Substitutions in a minibinder directed at a PadR-family transcription regulator

The target was a transcription regulator containing a PadR N-terminal domain; the sequence used may represent only one domain of the protein.

Target sequence: MKPNRELPRTPLALAVMNLLMERPMHPYEMKSTMKERGHDQVIRIKGGSIYDTVERLEAGGFIKSQETSREGRRPERTVYSITEAGRDEITGWLAELLTQPLSEYPRFAAALAFMAALDKDEVARLLKTRIALLDSQIAGADKQLKNFLGMGLPRLFLVEGEYAVAMKRAELEWVRSLVDDIQSGKLWITKEQMKAVGDAFESGKEGGDSG

The starting design was a 72-residue minibinder with three helices.

Starting sequence: SLKELKKKFKKYLESGSKEDKNDFRDAFLALINDDDDDDTDDEKEAKRQFGAGFNASFNRFAENAGLDKAAQ

The predicted pose of the binder on its target:
Amino acid sequence: MKPNRELPRTPLALAVMNLLMERPMHPYEMKSTMKERGHDQVIRIKGGSIYDTVERLEAGGFIKSQETSREGRRPERTVYSITEAGRDEITGWLAELLTQPLSEYPRFAAALAFMAALDKDEVARLLKTRIALLDSQIAGADKQLKNFLGMGLPRLFLVEGEYAVAMKRAELEWVRSLVDDIQSGKLWITKEQMKAVGDAFESGKEGGDSG
Amino acid sequence: SLKELKKKFKKYLESGSKEDKNDFRDAFLALINDDDDDDTDDEKEAKRQFGAGFNASFNRFAENAGLDKAAQ
């Protein structure tokens, strides 16, 4: 029974449980409600995975079917309700996410780790394109944030979007400084400098071999 | 409109009823899904993201506000 507490805490699982906090639903209703409310714009929902998620949540005791008989049961039409364990799981998961700065592993960070495989002028050119795209995205987000605030909506309900814009802005400023460093010659090393570093490693490796 | 949306939100806060919550949510979703031909692709994407984030946060706030729970 302990393995149930180690089920993956996916965004889709969170969405399903939040819907069931409102009322019991069958998976067909869950899917259509998520689409209607735009949840699929914030949380990636891949095709048939909602049924897998519901199955896992039920196996974990976080939700339960309201039917006790298997005769005539169809998964897409079975009504589920959240359990007390499911209610506790949502609270515990949110507390963990708000407390623990977990690794996100963005694709861009991976690209930065390997960008030395490209010529420095090519990297600078590609990053300048990224800057232009980020500028446009930030401008669009700034416009919509002003529109929503102008509607008089409480800021509390816009905080997730504010965070997303703040992160794009921080990335933009950092990438601009990186391009400056590349173009000024502060970041990239020449073949001559690479040879000097390699010669230094051979000297240090000489010492390391003795250990 | 903005004025109507504010009115529905205030009505929900005063009543705490699920009907007024749903009325406000439906009005907000209609506003979010009303595409403006003048918007760029990035502006449309931002509108969707803010709208979805708002909807998630609003439903959680309404549940935590506990208007029905506070009456118990």

The site comprised the target's helical residues around Met21 and Glu36 to Val42, together with the stretch from Ser136 to Val165, which includes a short loop at Gly152 to Pro154. All structures and effects were obtained by computation and not by experiment. Every substitution refers to the binder, and each variant was built from and compared with the best design up to that point, termed the current lead.

(1) The first variant, F9W+R60H, was predicted to improve binding. In binder helix 1, Trp9 rested against target Pro154, as Phe9 had, but offered a broader ring. In helix 3, Arg60 had only grazed target Asn18 and Met21, whereas the more compact His60 settled against Met21. Either change could have improved the fit, and both were carried forward.

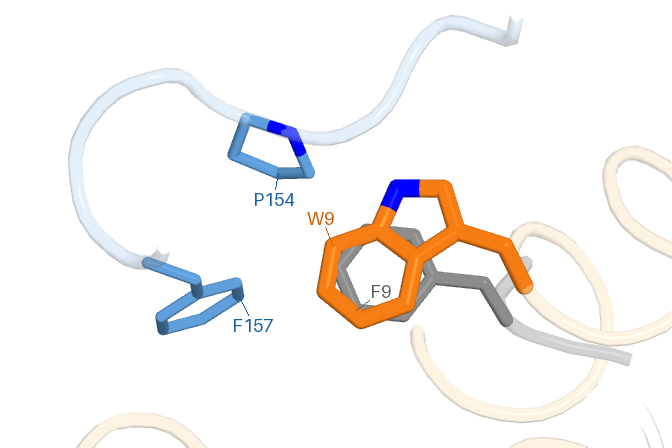
F9W near target Pro154 and Phe157, with the old side chain in gray, the new one in orange and target residues in blue. Here and below, any dashes link polar atoms that lie close in one sampled model; the text follows the consensus of the predictions, so the two can differ.

(2) Variant N55L+A56I gave a predicted gain in affinity. In binder helix 3, Ala56 had scarcely reached target His39, while the larger Ile56 made a hydrophobic contact with target Val42. Leu55 lay more loosely against target Arg37 than Asn55 had, and a backbone hydrogen bond between binder Glu43 and target Gln144 was lost. The new nonpolar contact was the likelier source of the gain, although it was not tested alone. Both substitutions were retained.

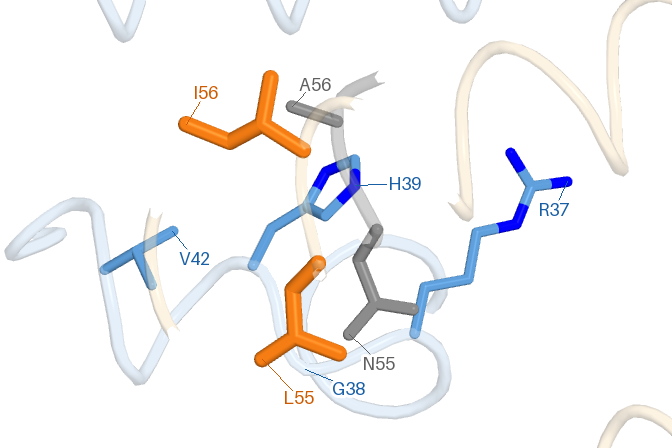
N55L and A56I beside target Arg37, Gly38, His39 and Val42.

(3) Engineered into the current lead, F54W+E63R greatly weakened predicted binding, and the binder could no longer be placed reliably. Binder Phe54 had occupied a hydrophobic patch of target Leu153, Phe157 and Leu158, where tryptophan may have been too bulky. Binder Glu63 had formed a salt bridge with target Arg37, which arginine could not preserve, although Glu63 had also lain near the like-charged target Glu22. The pair was discarded.

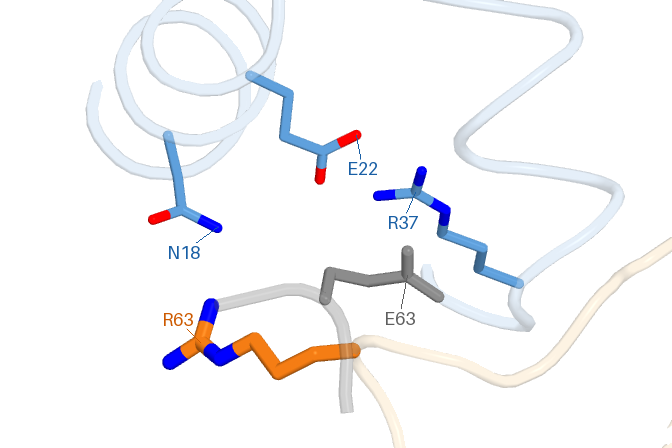
E63R, superimposed on the earlier design's pose, with target Asn18, Glu22 and Arg37.

(4) With K47S+L67Y on the binder, predicted binding was about level with the current lead. Ser47 in helix 3 kept the contact that Lys47 had made with target Gln144, suggesting that a long, charged side chain was unnecessary there. Loop position 67 made no consistent contact as either residue. Elsewhere, binder Leu2 left target Met151, and binder Glu63 no longer sat close to the charge of target Glu22. Neither substitution was adopted.

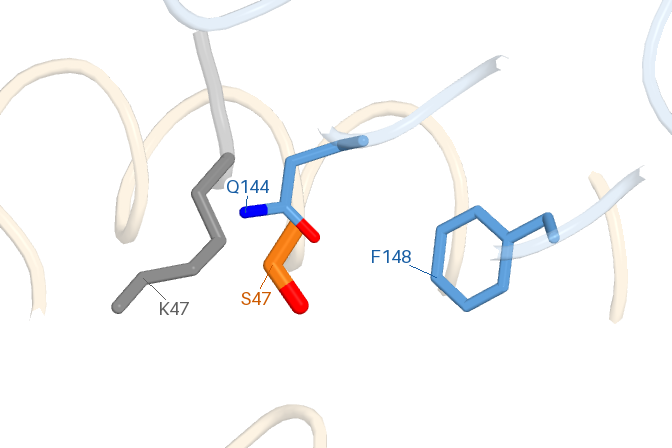
K47S with target Gln144 and Phe148.

(5) Due to W9M+F50R, the predicted interaction was severely undermined, leaving no dependable model of the complex. In the lead, binder Trp9 lay against target Leu153 and Pro154 and hydrogen-bonded to the backbone of target Gly152, a bond that the methionine side chain cannot donate. Binder Phe50, in helix 3, filled a largely nonpolar pocket of target Ala141, Gln144, Leu145, Phe148, Gly161 and Val165. Burying a charge there was probably costly. The lead was unchanged.

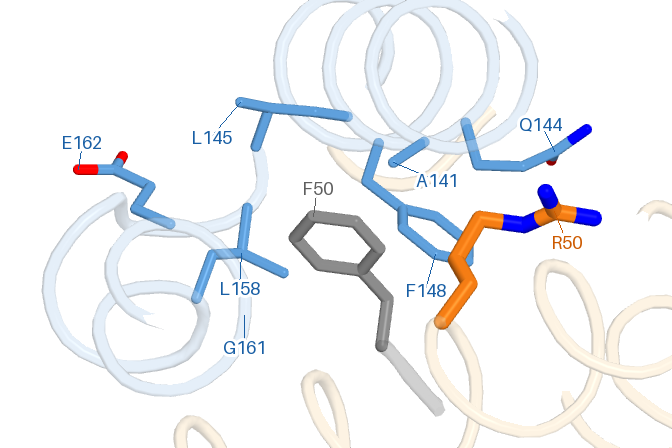
F50R, overlaid on the earlier design's pose, among target residues including Ala141, Leu145 and Phe148.

(6) The next variant, K6F+F50R+N59K+E63Q, was predicted to harm binding greatly and also lacked a credible bound arrangement. Binder Lys6 had contacted target Met151. Binder Asn59 had hydrogen-bonded to target His39 and the backbone of target Arg37, so Lys59 would have brought a positive charge near that arginine, while Gln63 removed its salt-bridge partner. The recurrence of Arg50 cast further suspicion on a charge in the pocket without isolating it. All four were set aside.

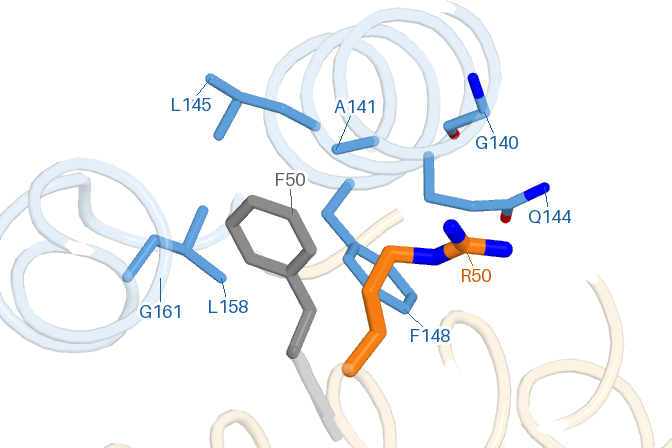
F50R, placed on the earlier design's pose, with target residues including Gln144, Leu145, Phe148 and Leu158.

(7) Variant R25K+F54L produced a large predicted loss of affinity, with no well-defined binding mode. Arg25, in binder helix 2, had lain against the like-charged target Arg37, and lysine kept that charge. Leu54 remained hydrophobic but lacked the flat ring that had met target Leu153, Phe157 and Leu158. Since both a larger and a smaller residue at position 54 had now accompanied a steep loss, shape appeared to matter there. The variant was dropped.

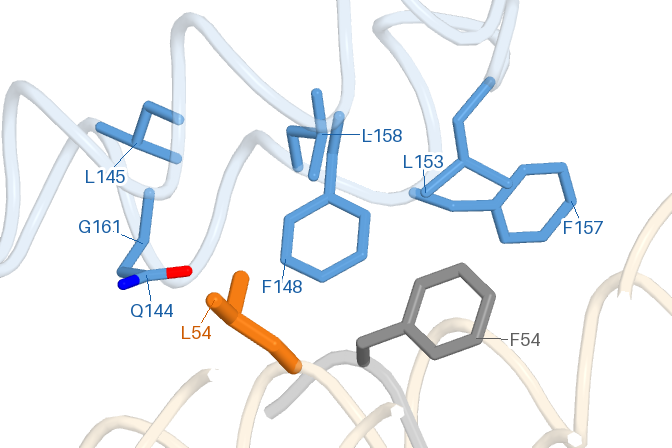
F54L with target residues including Leu153, Phe157 and Leu158.

(8) Introduced alone into the current lead, F50I tightened predicted binding. Binder Ile50 kept the contacts with target Ala141, Leu145 and Phe148 and gave up those with Gln144, Gly161 and Val165. The shorter reach did not itself explain the gain; a compact, branched side chain may have let helix 3 seat more comfortably while keeping the pocket nonpolar. Ile50 was carried forward.

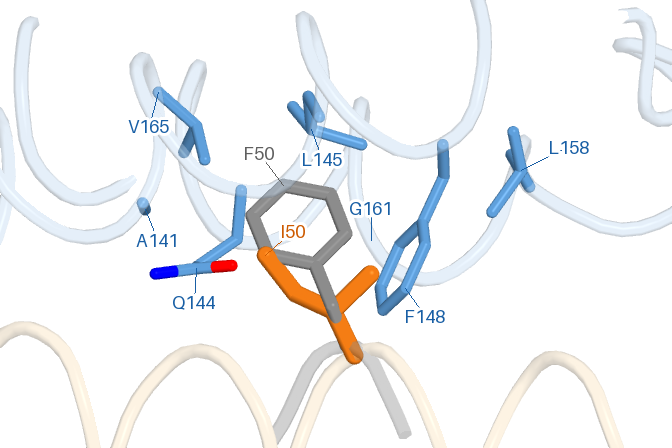
F50I among target residues including Ala141, Leu145, Phe148 and Val165.

(9) With W9M+N64K on the binder, predicted binding fell relative to the current lead. Met9 still touched target Leu153 but lost Pro154 and the hydrogen bond to the Gly152 backbone. Position 64, in helix 3, remained marginal, with Lys64 only brushing target Met21, Arg87 and Thr91. Binder Phe24, Arg25 and Glu43 also lost contact with target Leu153, Arg37 and Gly140, respectively. The variant was not kept, but its surviving pose suggested that Arg50 had been the more disruptive change in variant 5.

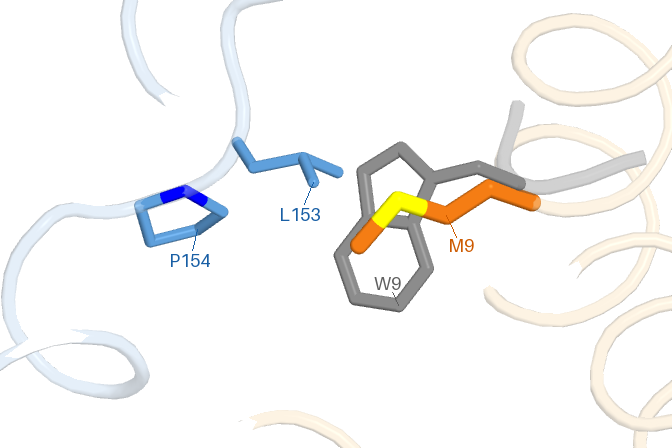
W9M with target Leu153 and Pro154, the old binder overlaid on the new pose.

(10) Owing to E43D+F54Y, the modelled interaction was heavily weakened and the binder's position became uncertain. Glu43, in binder helix 3, had formed a salt bridge with target Lys143 and a backbone hydrogen bond with target Gln144; aspartate kept the charge but shortened the reach. Tyr54 added a hydroxyl that might have found no partner among target Leu153, Phe157 and Leu158. Both were rejected.

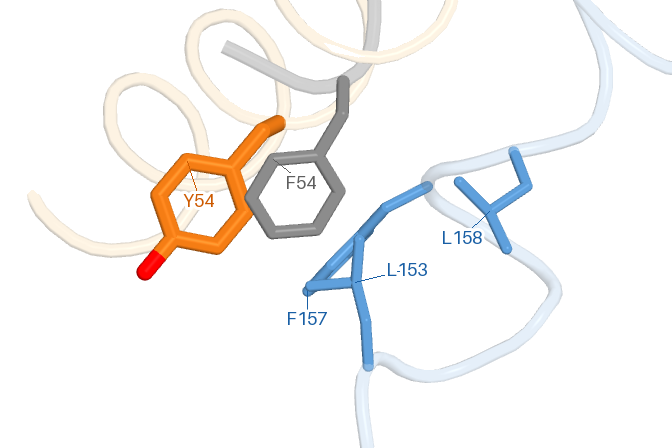
F54Y with target Leu153, Phe157 and Leu158.

(11) The combination L29I+N59E was predicted to help binding. In binder helix 2, Ile29 rested against target Glu36, which Leu29 had only skimmed. Glu59 gave up the hydrogen bonds of Asn59 but stayed against target Arg37, where a negative charge was plausibly favorable. Binder Arg25 moved away from that arginine, and binder Leu55 and His60 gained contact with target Arg37 and Asn18, respectively. These changes apparently outweighed a new approach of like charges between binder Asp26 and target Glu36. Both substitutions entered the lead.

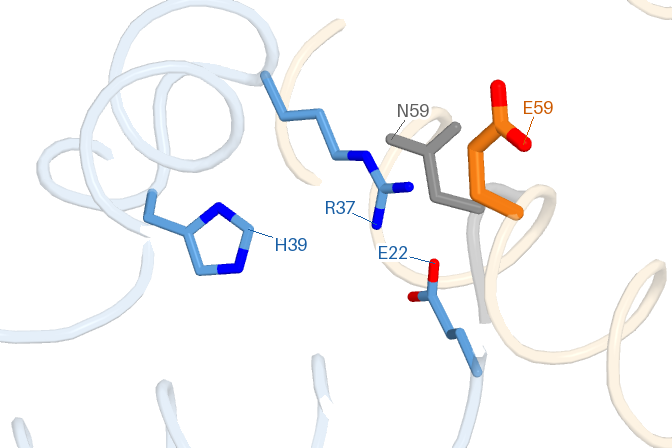
N59E with target Glu22, Arg37 and His39.

(12) Variant E63A showed approximate parity in predicted affinity. In this lead, binder Glu63 no longer bridged to target Arg37 and merely lay against target Glu22, a contact that alanine preserved. Binder Ala46 gained contact with target Gly140. The carboxylate therefore seemed dispensable in this setting, and the lead stayed as it was.

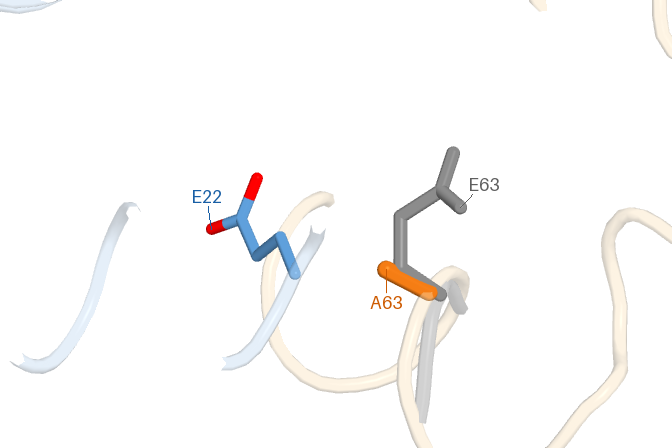
E63A beside target Glu22.

(13) Built into the current lead, L31Y+Q49T+E63A+N64V strengthened predicted binding. Three glancing contacts became firmer: binder Tyr31 in helix 2 met target Phe148, binder Thr49 in helix 3 met target Gln41, and binder Val64 met target Met21 and Glu22. An aromatic ring suited the phenylalanine, and valine offered a nonpolar face to the methionine. Ala63 stayed against target Glu22 and, having been neutral alone, probably contributed little. All four were retained.

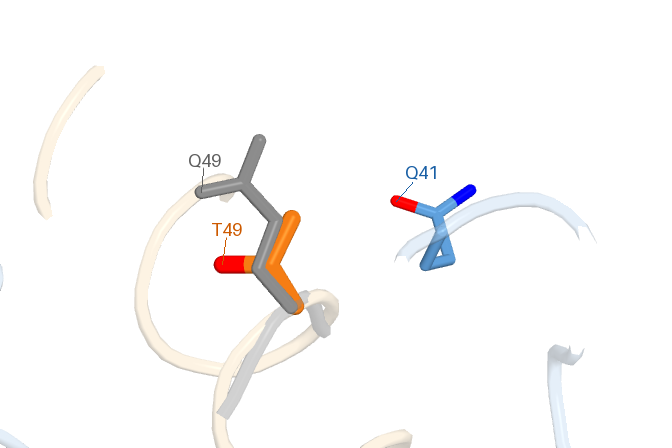
Q49T beside target Gln41.

(14) With K6L+F28I on the binder, predicted binding dropped far below that of the current lead. Leu6 hardly reached target Met151, against which Lys6 had lain. Ile28, in helix 2, lost the aromatic contact of Phe28 with target Phe148 and only grazed Leu153. The hydrogen bond from binder Trp9 to target Gly152 also disappeared, as did the contacts of binder Leu2 with target Asn147 and binder Val64 with target Glu22. The shorter side chains may have loosened helices 1 and 2 together. Neither was kept.

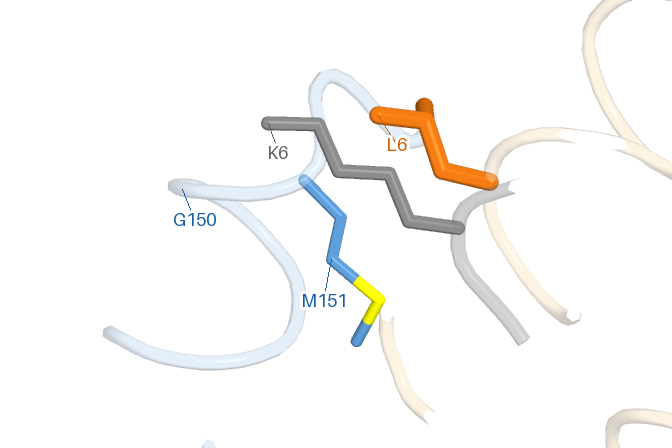
K6L with target Gly150 and Met151.

(15) As a result of S57Q+H60D, the predicted interaction was greatly impaired. Binder Gln57 kept the contact of Ser57 with target Phe157 and added a hydrogen bond to its backbone. Binder Asp60 hydrogen-bonded to target Asn18, but the packing of His60 against Asn18 and Glu22 and its hydrogen bond to Glu22 were lost. Binder Val64 also left target Glu22. Repulsion between the two acids was a plausible cause, though crowding by Gln57 could not be excluded. The pair was discarded.

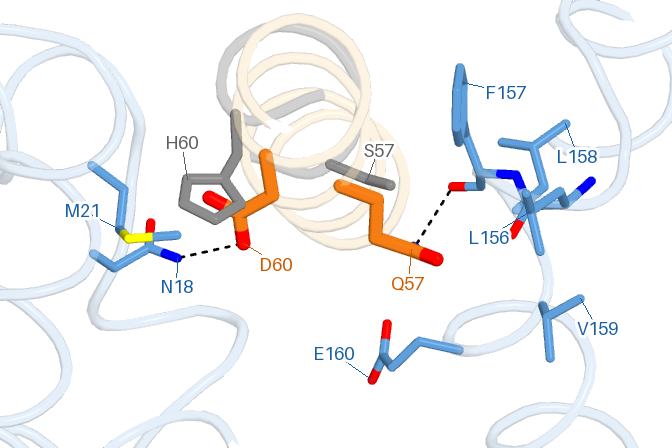
H60D and S57Q with target residues including Asn18, Met21 and Phe157.

(16) The set W9F+I29K+Y31L+E43D was predicted to hurt binding. Binder Phe9 kept target Leu153 but lost Pro154 and the Gly152 hydrogen bond, and binder Leu31 contacted target Met151 in place of Phe148. Binder Lys29 exchanged packing against target Glu36 for a hydrogen bond to its backbone. Binder Asp43 kept the salt bridge to target Lys143 but not the bond to Gln144; the surviving pose pointed to Tyr54 as the greater problem in variant 10. A new salt bridge between binder Glu59 and target Arg37 did not compensate, and the set was not adopted.

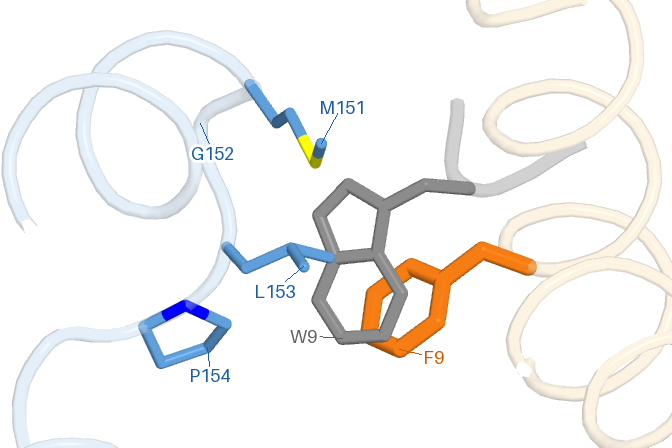
W9F with target Met151, Gly152, Leu153 and Pro154.

The best design overall was variant 13, which carried F9W+L29I+L31Y+Q49T+F50I+N55L+A56I+N59E+R60H+E63A+N64V relative to the start. It was predicted to bind far better than the starting design, and its interface was modelled with confidence.

Final sequence: SLKELKKKWKKYLESGSKEDKNDFRDAFIAYINDDDDDDTDDEKEAKRTIGAGFLISFEHFAAVAGLDKAAQ

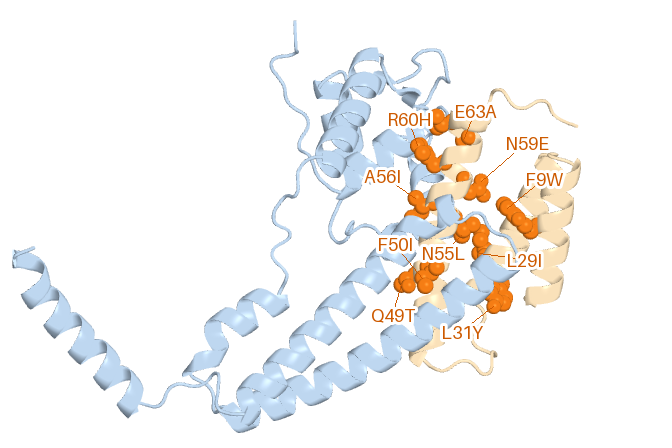
The whole final complex, with the target in pale blue, the binder in pale orange and side chains that differ from the start as orange spheres.

The predictions favored a closely fitted hydrophobic center built on binder helix 3: Ile50 against target Ala141, Leu145 and Phe148, and Phe54 against target Leu153, Phe157 and Leu158, with binder Phe58 and Phe61 also covering Phe157. They further favored aromatic residues at binder positions 28 and 31 beside target Phe148, and tryptophan at position 9, which both covered target Pro154 and bonded to the Gly152 backbone. Toward the edges, the preferred designs placed branched nonpolar residues at binder positions 29, 56 and 64, histidine at 60 beside target Glu22, and acids at 43 and 59 near target Lys143 and Arg37. Binder positions 47, 63 and 67 appeared tolerant of some change.

The predictions argued against arginine at binder position 50, any of the tested replacements for Phe54, smaller residues at 9 or 28, and an acid at 60. These cautions were inferred from combined substitutions, and only F50I was shown to give a predicted gain on its own. Overall, the models favored snug nonpolar packing, and new hydrogen bonds or salt bridges did not rescue variants that had lost it.